Q: The target is a DUF3783 domain-containing protein from Oscillospiraceae, possibly a single domain of it: MFMSRKLLLFGFEELPTILAAAAAAGPFGAEVVPVARQDYNKPLAVLAGLDDDPGTVLPFNGGPLGGRMVVLCGLEDQVDRLLPALSQAGIGRDCLKAVLTPHNRTWTAVKLYQELLREHQAMNGR

The starting binder is a nanobody, numbered sequentially along its chain: QVQLQESGGGLVQAGGSLRLSCAASGSVNNLKAMGWYRQAPGKQREFVAISSNKINVAAGSVKGRFTISRDNAKNTVYLQMNSLEPEDTAVYYCNVDQNGQNYWGQGTQVTVSA

A model of the two together, with the target as the first chain:
């Protein structure tokens, strides 16, 4: 199965931050895909273009996630090189990061963010 | 300091096309990024597209239908909007970044009728 390389962007609302992500992703052949807040309740696979959007999900009307998040699609073998590149572009530890997997592909951005935040807090101990 | 003037909005039937323009004037010296946002009634403002040097990015919702371009000699950014849908109805705002400062236009209305 061919899967195009994508970096889904959540909470990236300003021009310089979107450009920084695009510049970091370009050498890896990855397209950045800024996701509008109204789509935060759609499955990740739909946002990545892997599944059709059935059009039955109402627009998300909740608040911001609380921070930035990126989802790496088709980039599993490049994580060790991509993460440092993102950090050098200003997308470091303040941005939660995940890989799209068979397990999380049906999750929403909201669900994924909360799980990553919970994991991040558990790793920091306090 | 930097003034932005959008134009090209209007009323169009679904499936139609519009071309938006945004010209920057005033204290312009080196615009690094120029782009478009939109806000539909009752919704939050959302990113549409940005152009900077050789990098163009479009939001997932408009990819393949909208194309951004720039004329650097005129400090003008364009948004070619094809295959318009009623869901594209919004006020479209120009946004530019110059030396870390963000400037916003007044907006131009795009209305797509069924």
């Amino acid at each position: 199965m061919f899967m195009s390389r994508k970096l889904l962007l959540f909470g990236f609302e300003e021009l310089p931050t979107i450009l920084a992500a695009a510049a970091a992703a370009g050498p890896f052949g990855a397209e950045v895909v800024p996701v509008a807040r109204q789509d935060y309740n759609k499955p990740l696979a739909v946002l990545a273009g892997l599944d059709d959007d059935p059009g039955t999900v109402l627009p998300f009307n909740g608040g911001p996630l609380g921070g930035r998040m990126v989802v790496l699609c088709g980039l599993e073998d490049q994580v060790d090189r991509l993460l440092p590149a993102l950090s050098q572009a200003g997308i470091g530890r303040d941005c939660l990061k995940a890989v799209l997997t068979p397990h999380n592909r049906t999750w929403t951005a909201v669900k994924l963010y909360q799980e990553l935040l919970r994991e991040h807090q558990a790793m920091n101990g306090r | 300091q930097v003034q932005l003037q959008e134009s090209g909005g209007g009323l169009v039937q679904a499936g139609g096309s519009l071309r938006l323009s945004c010209a920057a004037s005033g204290s312009v010296n080196n615009l690094k990024a120029m782009g478009w946002y939109r806000q539909a009634p009752g919704k939050q403002r959302e990113f549409v597209a940005i152009s900077s040097n050789k990098i163009n990015v479009a939001a997932g919702s408009v990819k393949g239908r909208f194309t951004i371009s720039r004329d650097n000699a005129k400090n003008t950014v364009y948004l070619q909007m094809n295959s318009l849908e009623p869901e594209d109805t919004a006020v479209y705002y120009c946004n530019v970044d110059q030396n870390g400062q963000n400037y916003w236009g007044q907006g131009t209305q795009v209305t797509v009728s069924a």

A: All structures and binding changes discussed here are computer predictions, not laboratory measurements.

Q: The first mutant combines G35N and I55Y. The binder's Gly35, in CDR1, grazes target Leu15, while its Ile55, in CDR2, rests against target Ala23. How does predicted affinity change?

A: Predicted affinity falls sharply, and no reliable bound arrangement emerges. Both replacements are larger, so crowding is plausible, but neither can be blamed individually.

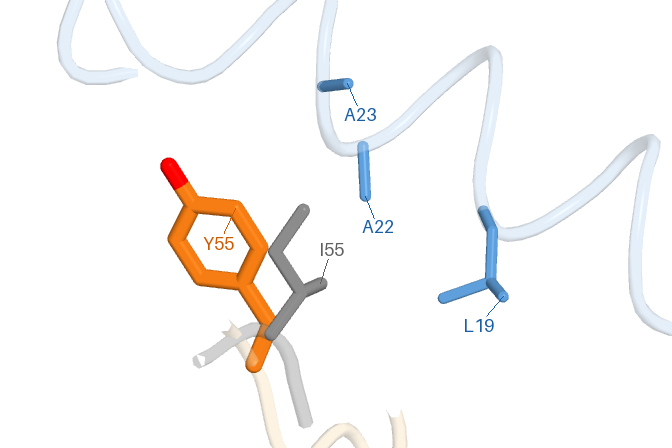
I55Y is overlaid on the earlier design's pose near target Leu19, Ala22 and Ala23, with the old side chain gray, the new one orange and target residues blue. The close-ups each come from a single predicted structure, whose polar contacts are dashed; the text follows the consensus of the predictions, so the two can differ.

Q: What is the expected binding outcome of K32A with I55V? Lys32, in CDR1, has no consistent partner on the target, and Ile55 meets target Ala23.

A: Probably much diminished binding, so the starting sequence remains the working design. The mutant cannot be placed on the target with confidence. It loses a positive charge and shortens a hydrophobic side chain, but the contacts do not reveal which matters.

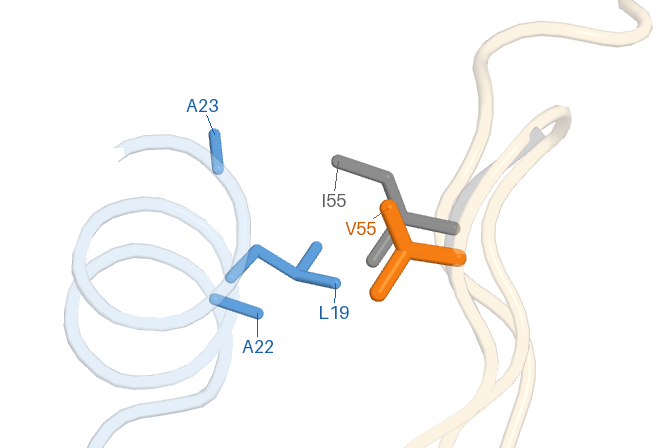
I55V is shown with target Leu19, Ala22 and Ala23.

Q: Binder Asn30, in CDR1, makes no lasting contact, and Ala59, in CDR2, just brushes target Pro34. Does N30S with A59L reduce affinity?

A: No, it is predicted to raise it, and both mutations enter the working design. Ser30 still has no regular partner, whereas Leu59 lies against target Pro34, Val35 and Ala36. The longer hydrophobic side chain may cover surface that alanine cannot reach, although this pair alone does not separate the two effects.

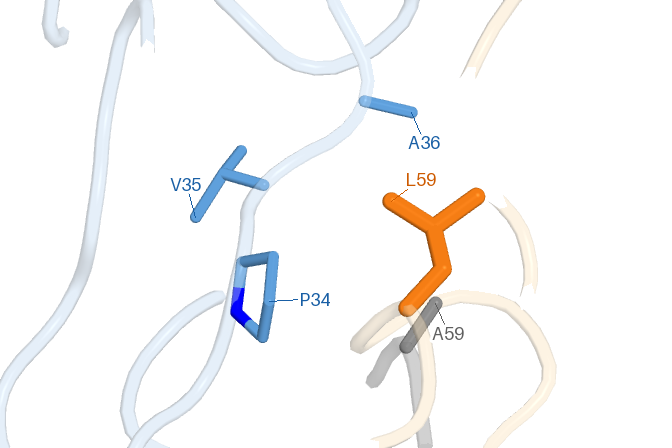
A59L is shown with target Pro34, Val35 and Ala36.

Q: Suppose someone swaps in A58V, at the neighboring CDR2 position, where alanine only skims target Pro34. Is that an upgrade for binding?

A: Yes, a large predicted upgrade, and Val58 is carried forward. Valine also only skims Pro34, and the binder's Leu59 loses its contact with target Val35, so the contacts do not explain the gain. Perhaps a larger hydrophobic residue steadies this stretch of the nanobody.

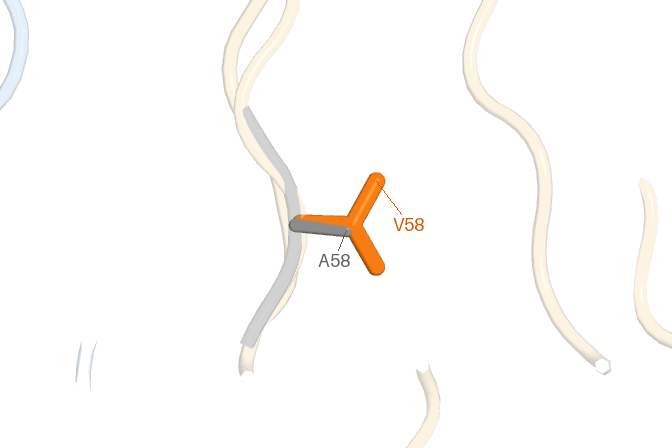
A58V is shown, with no target residue near enough to draw.

Q: Val57, in CDR2, sits against target Ile18 and Pro34. Describe the change in predicted affinity from V57W.

A: It drops steeply, and the mutant has no dependable bound position. Valine fits where a target helix and strand lie side by side, and tryptophan's double ring probably needs more room than that spot offers.

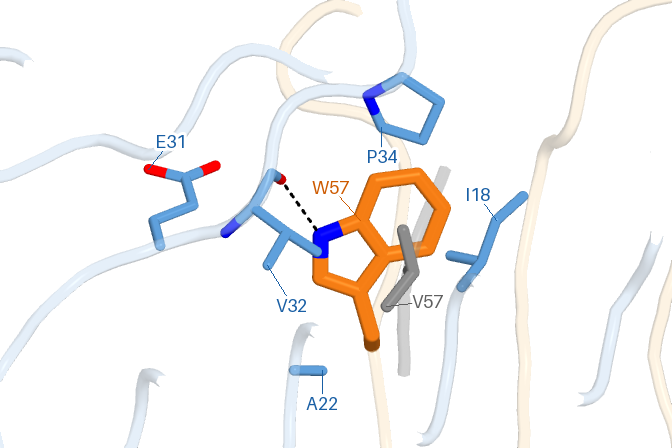
V57W is shown with target Ile18, Ala22, Glu31, Val32 and Pro34.

Q: The working design's Leu59 touches target Pro34 and Ala36. What is expected from L59Y?

A: Probably far weaker binding. The prediction settles on no convincing complex, so there are no new contacts to read. Tyrosine's long, rigid ring and polar hydroxyl may be a poor match for a small patch that accommodates leucine.

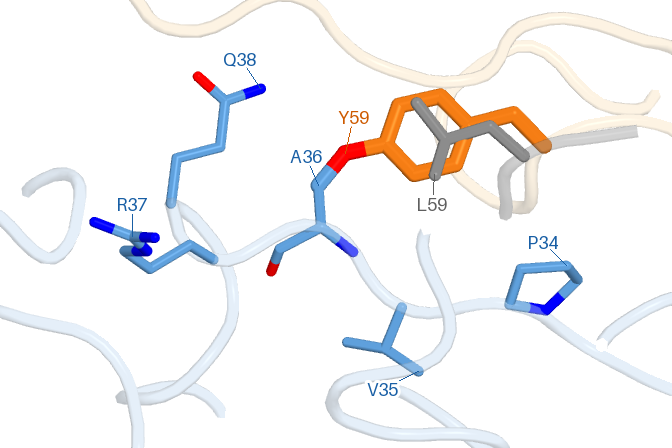
L59Y is shown with target Pro34, Val35, Ala36, Arg37 and Gln38.

Q: Does L59A, returning that same leucine on target Pro34 and Ala36 to alanine, reduce the binder's affinity?

A: Yes, it greatly reduces the computed affinity. Ala59 keeps only a glancing contact with Pro34 and no longer reaches Ala36. Because the binder's Ser30 and Val58 stay in place, this mutant isolates the value of Leu59, which likely comes from burying that nonpolar patch.

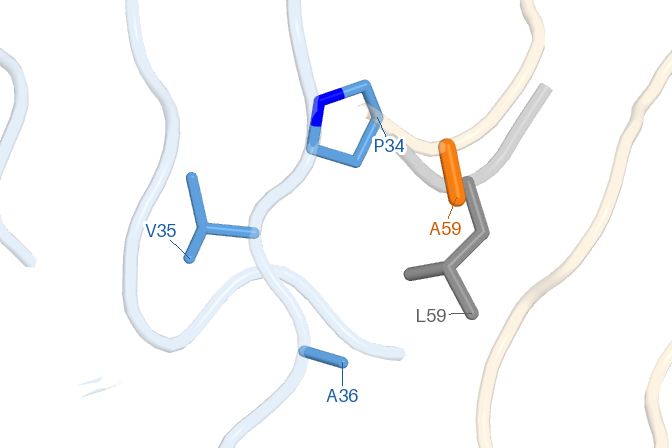
L59A is shown with target Pro34, Val35 and Ala36.

Q: Would L59I be an upgrade, with isoleucine replacing the leucine beside target Pro34 and Ala36?

A: No, more of a wash in the predictions, so Leu59 stays. Ile59 meets the same two target residues. Taken with alanine and tyrosine, this suggests that the site suits a medium-sized aliphatic side chain, wherever it branches.

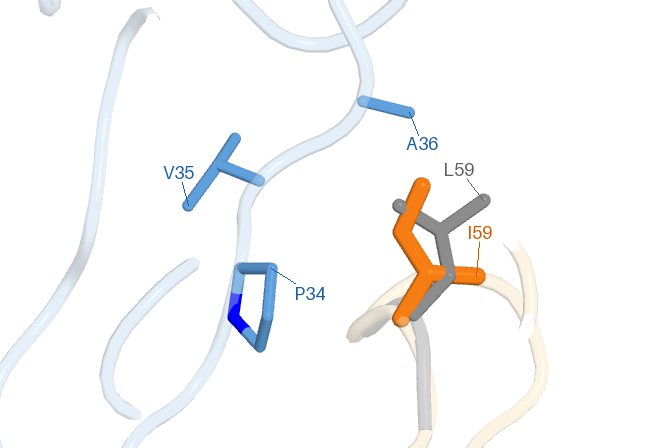
L59I is shown with target Pro34, Val35 and Ala36.

Q: In CDR1, Ala33 lightly touches target Leu15 and Leu19, and Gly35 grazes Leu15. What happens to predicted affinity with A33Y and G35D together?

A: It falls a long way, with no trustworthy placement of the binder. A bulky ring could crowd the target helix, and aspartate could be costly to strip of water beside a leucine. Either or both may be responsible.

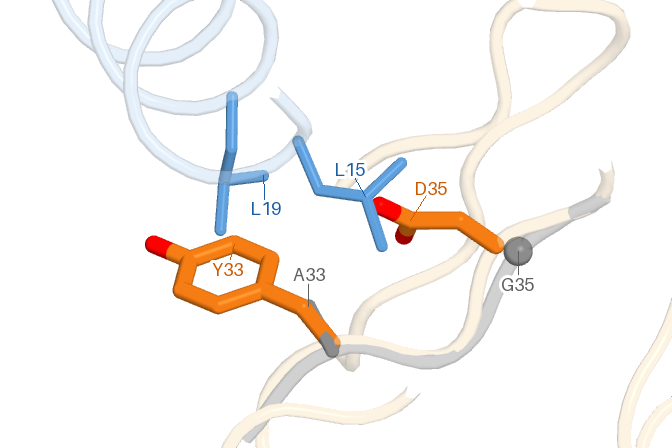
A33Y and G35D are overlaid on the earlier design's pose beside target Leu15 and Leu19.

Q: What binding outcome is expected for N29D, at a CDR1 asparagine with no persistent target contact?

A: Probably unchanged binding, and the mutation is not kept. Asp29 does not engage the target either, so its added negative charge presumably lies too far from the interface to matter.

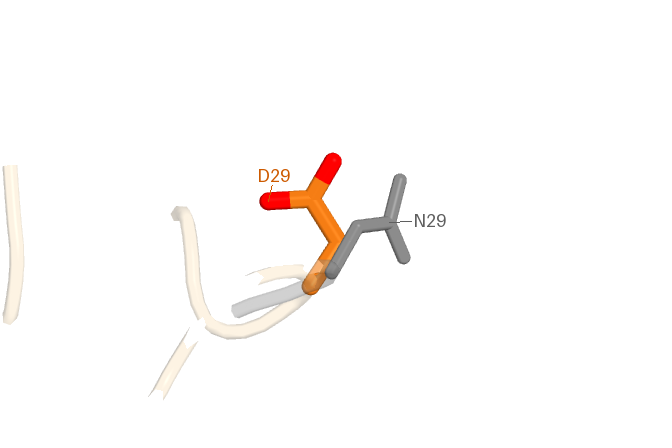
N29D is shown, with no target residue near enough to draw.

Q: Binder Lys32 has no stable contact, while Asn95, in CDR3, leans on target Leu15. Does K32Y with N95D reduce affinity?

A: Yes, it reduces the modelled affinity. Tyr32 gains a contact with target Leu19, and Asp95 still meets Leu15, so an extra contact does not guarantee a gain. A charge beside leucine is a possible cause, though the pair leaves that open.

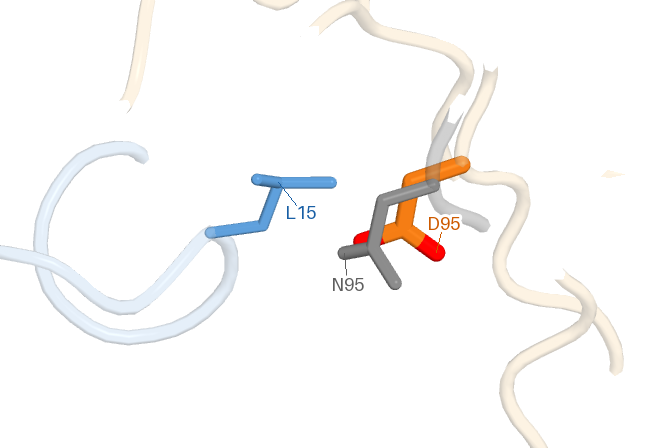
N95D is shown with target Leu15.

Q: Suppose I50N and I55V go into CDR2 together. In the working design, Ile50 lies against target Leu15 and Leu19, and Ile55 against target Leu19 and Ala23. Is that an upgrade?

A: No, a large predicted downgrade. Asn50 retains only Leu15, and Val55 merely brushes target Ala22. The binder's framework Tyr37 also loses its packing against Leu15 and its hydrogen bonds to the backbone of target Glu13 and Leu15. Together, the smaller side chains, one now polar, probably loosen the hydrophobic hold on the helix.

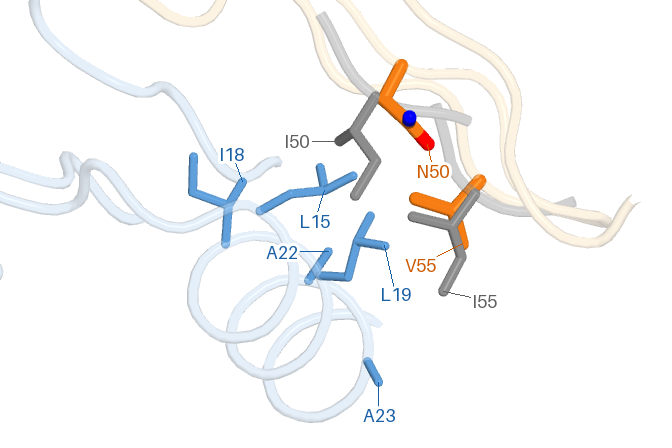
I50N and I55V are shown with target Leu15, Ile18, Leu19, Ala22 and Ala23.

Q: Ser52, in CDR2, rests on target Leu19. Describe the change in predicted affinity from S52V.

A: Predicted affinity falls sharply. Val52 still touches Leu19, but binder Tyr37 and Phe47 no longer pack against target Leu15, and binder Ile55 loses target Ala23. Valine seems a natural partner for leucine, yet its extra bulk may shift the helix away from these other contacts.

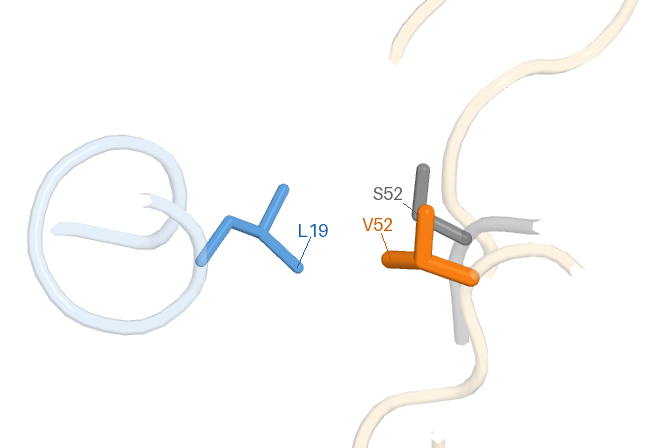
S52V is shown with target Leu19.

Q: What is the expected outcome of A33L with G35I? Binder Ala33 just reaches target Leu15 and Leu19, and Gly35 just reaches Leu15.

A: Probably greatly diminished binding, with no well-defined complex. Both replacements are hydrophobic, so charge cannot explain this loss. Every mutant that enlarges Gly35 fares badly, which suggests tight space, although each carries a second mutation.

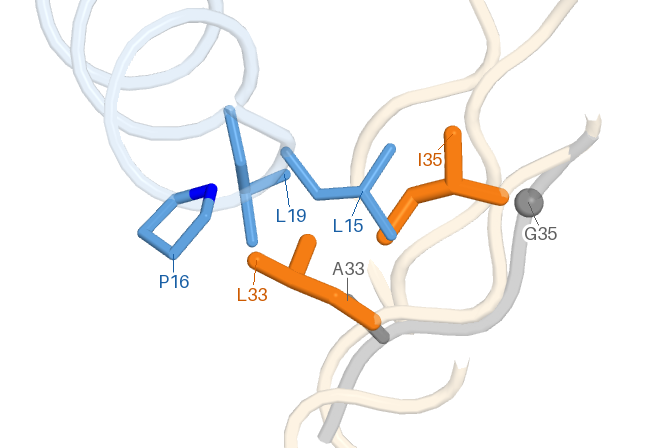
A33L and G35I are overlaid on the earlier design's pose beside target Leu15, Pro16 and Leu19.

Q: Binder Ile55 contacts target Leu19 and Ala23, and Val58 skims target Pro34. Does I55V with V58L reduce affinity?

A: No, it leaves predicted affinity about as it is, and the working design is unchanged. Val55 makes only light contact with target Leu19 and Ala22, while Leu58 skims Pro34 as valine does. Valine is thus tolerable at position 55 here, hinting that K32A and I50N contribute to the earlier losses, unless the residue at 58 compensates.

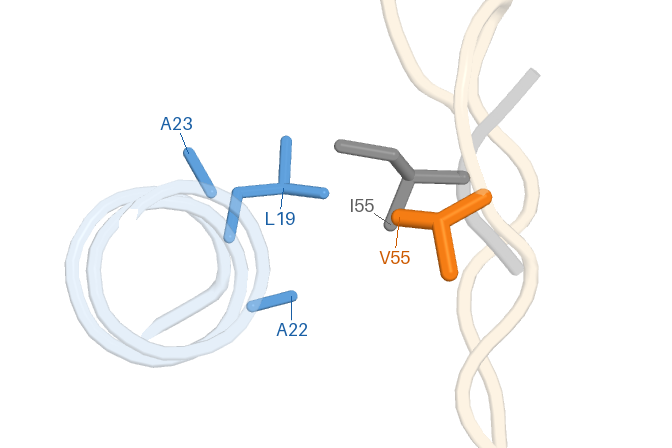
I55V is shown with target Leu19, Ala22 and Ala23.

Q: Suppose N95D goes in alone, replacing the CDR3 asparagine against target Leu15. Would that be an upgrade?

A: No, a predicted downgrade. Asp95 keeps the contact and is nearly the same size, so the likely cost is holding a negative charge against a nonpolar side chain. This mutation could also account for the loss seen when it accompanies K32Y.

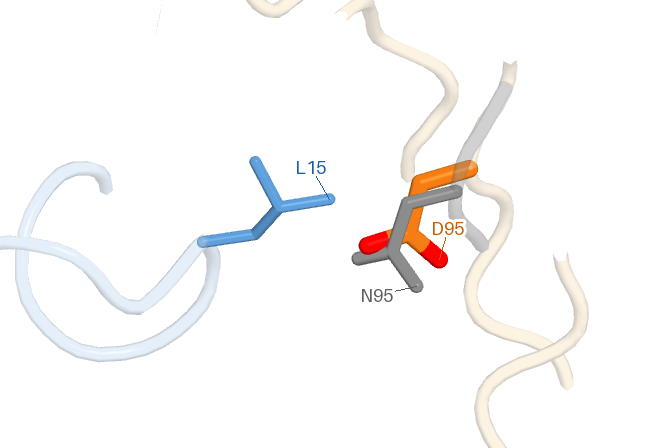
N95D is shown beside target Leu15.

Q: Which design comes out best overall?

A: The one carrying N30S, A58V and A59L. It is predicted to bind far better than the starting nanobody, with a confidently modelled interface. Its sequence is: QVQLQESGGGLVQAGGSLRLSCAASGSVNSLKAMGWYRQAPGKQREFVAISSNKINVVLGSVKGRFTISRDNAKNTVYLQMNSLEPEDTAVYYCNVDQNGQNYWGQGTQVTVSA

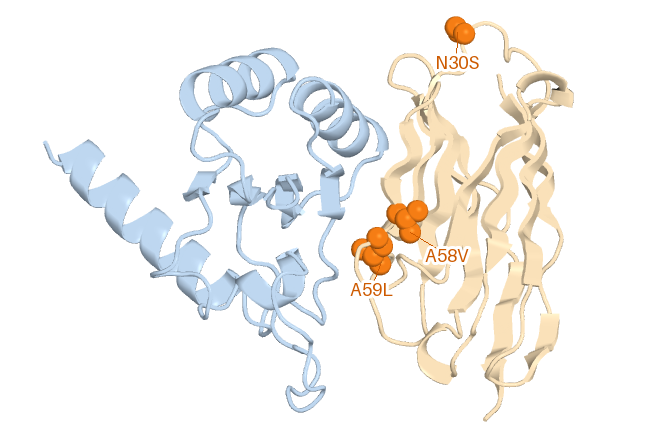
The whole final complex is shown with the target pale blue, the binder pale orange and the side chains changed by N30S, A58V and A59L as orange spheres.

Q: What does this target want from a binder?

A: The predictions favor a closely fitted, largely hydrophobic surface built from CDR2 and the framework. The binder's aromatic Phe47 and aliphatic Ile50, Ile55 and Val57 cover the target helix at Leu15, Ile18, Leu19 and Ala23, with Phe47 and Val57 also reaching target Pro34. Binder position 59 does best with leucine or isoleucine against target Pro34 and Ala36. At position 58, valine is favored over alanine despite little direct contact.

Polar contacts surround this core, though no mutation probes them directly. Binder Tyr37 hydrogen-bonds to the backbone of target Glu13 and Leu15, and binder Gln44 to target Arg37. Binder Gly60 pairs backbone to backbone with target Pro34, and binder Lys63 forms a salt bridge with target Glu31, although it lies near the like-charged target Lys6.

The predictions also favor keeping the binder's Ser52 small and Asn95 uncharged. Paired mutations suggest, less firmly, keeping Ala33 and Gly35 small and Ile50 hydrophobic. The clearest substitutions to avoid are tryptophan at 57, tyrosine or alanine at 59, valine at 52 and aspartate at 95.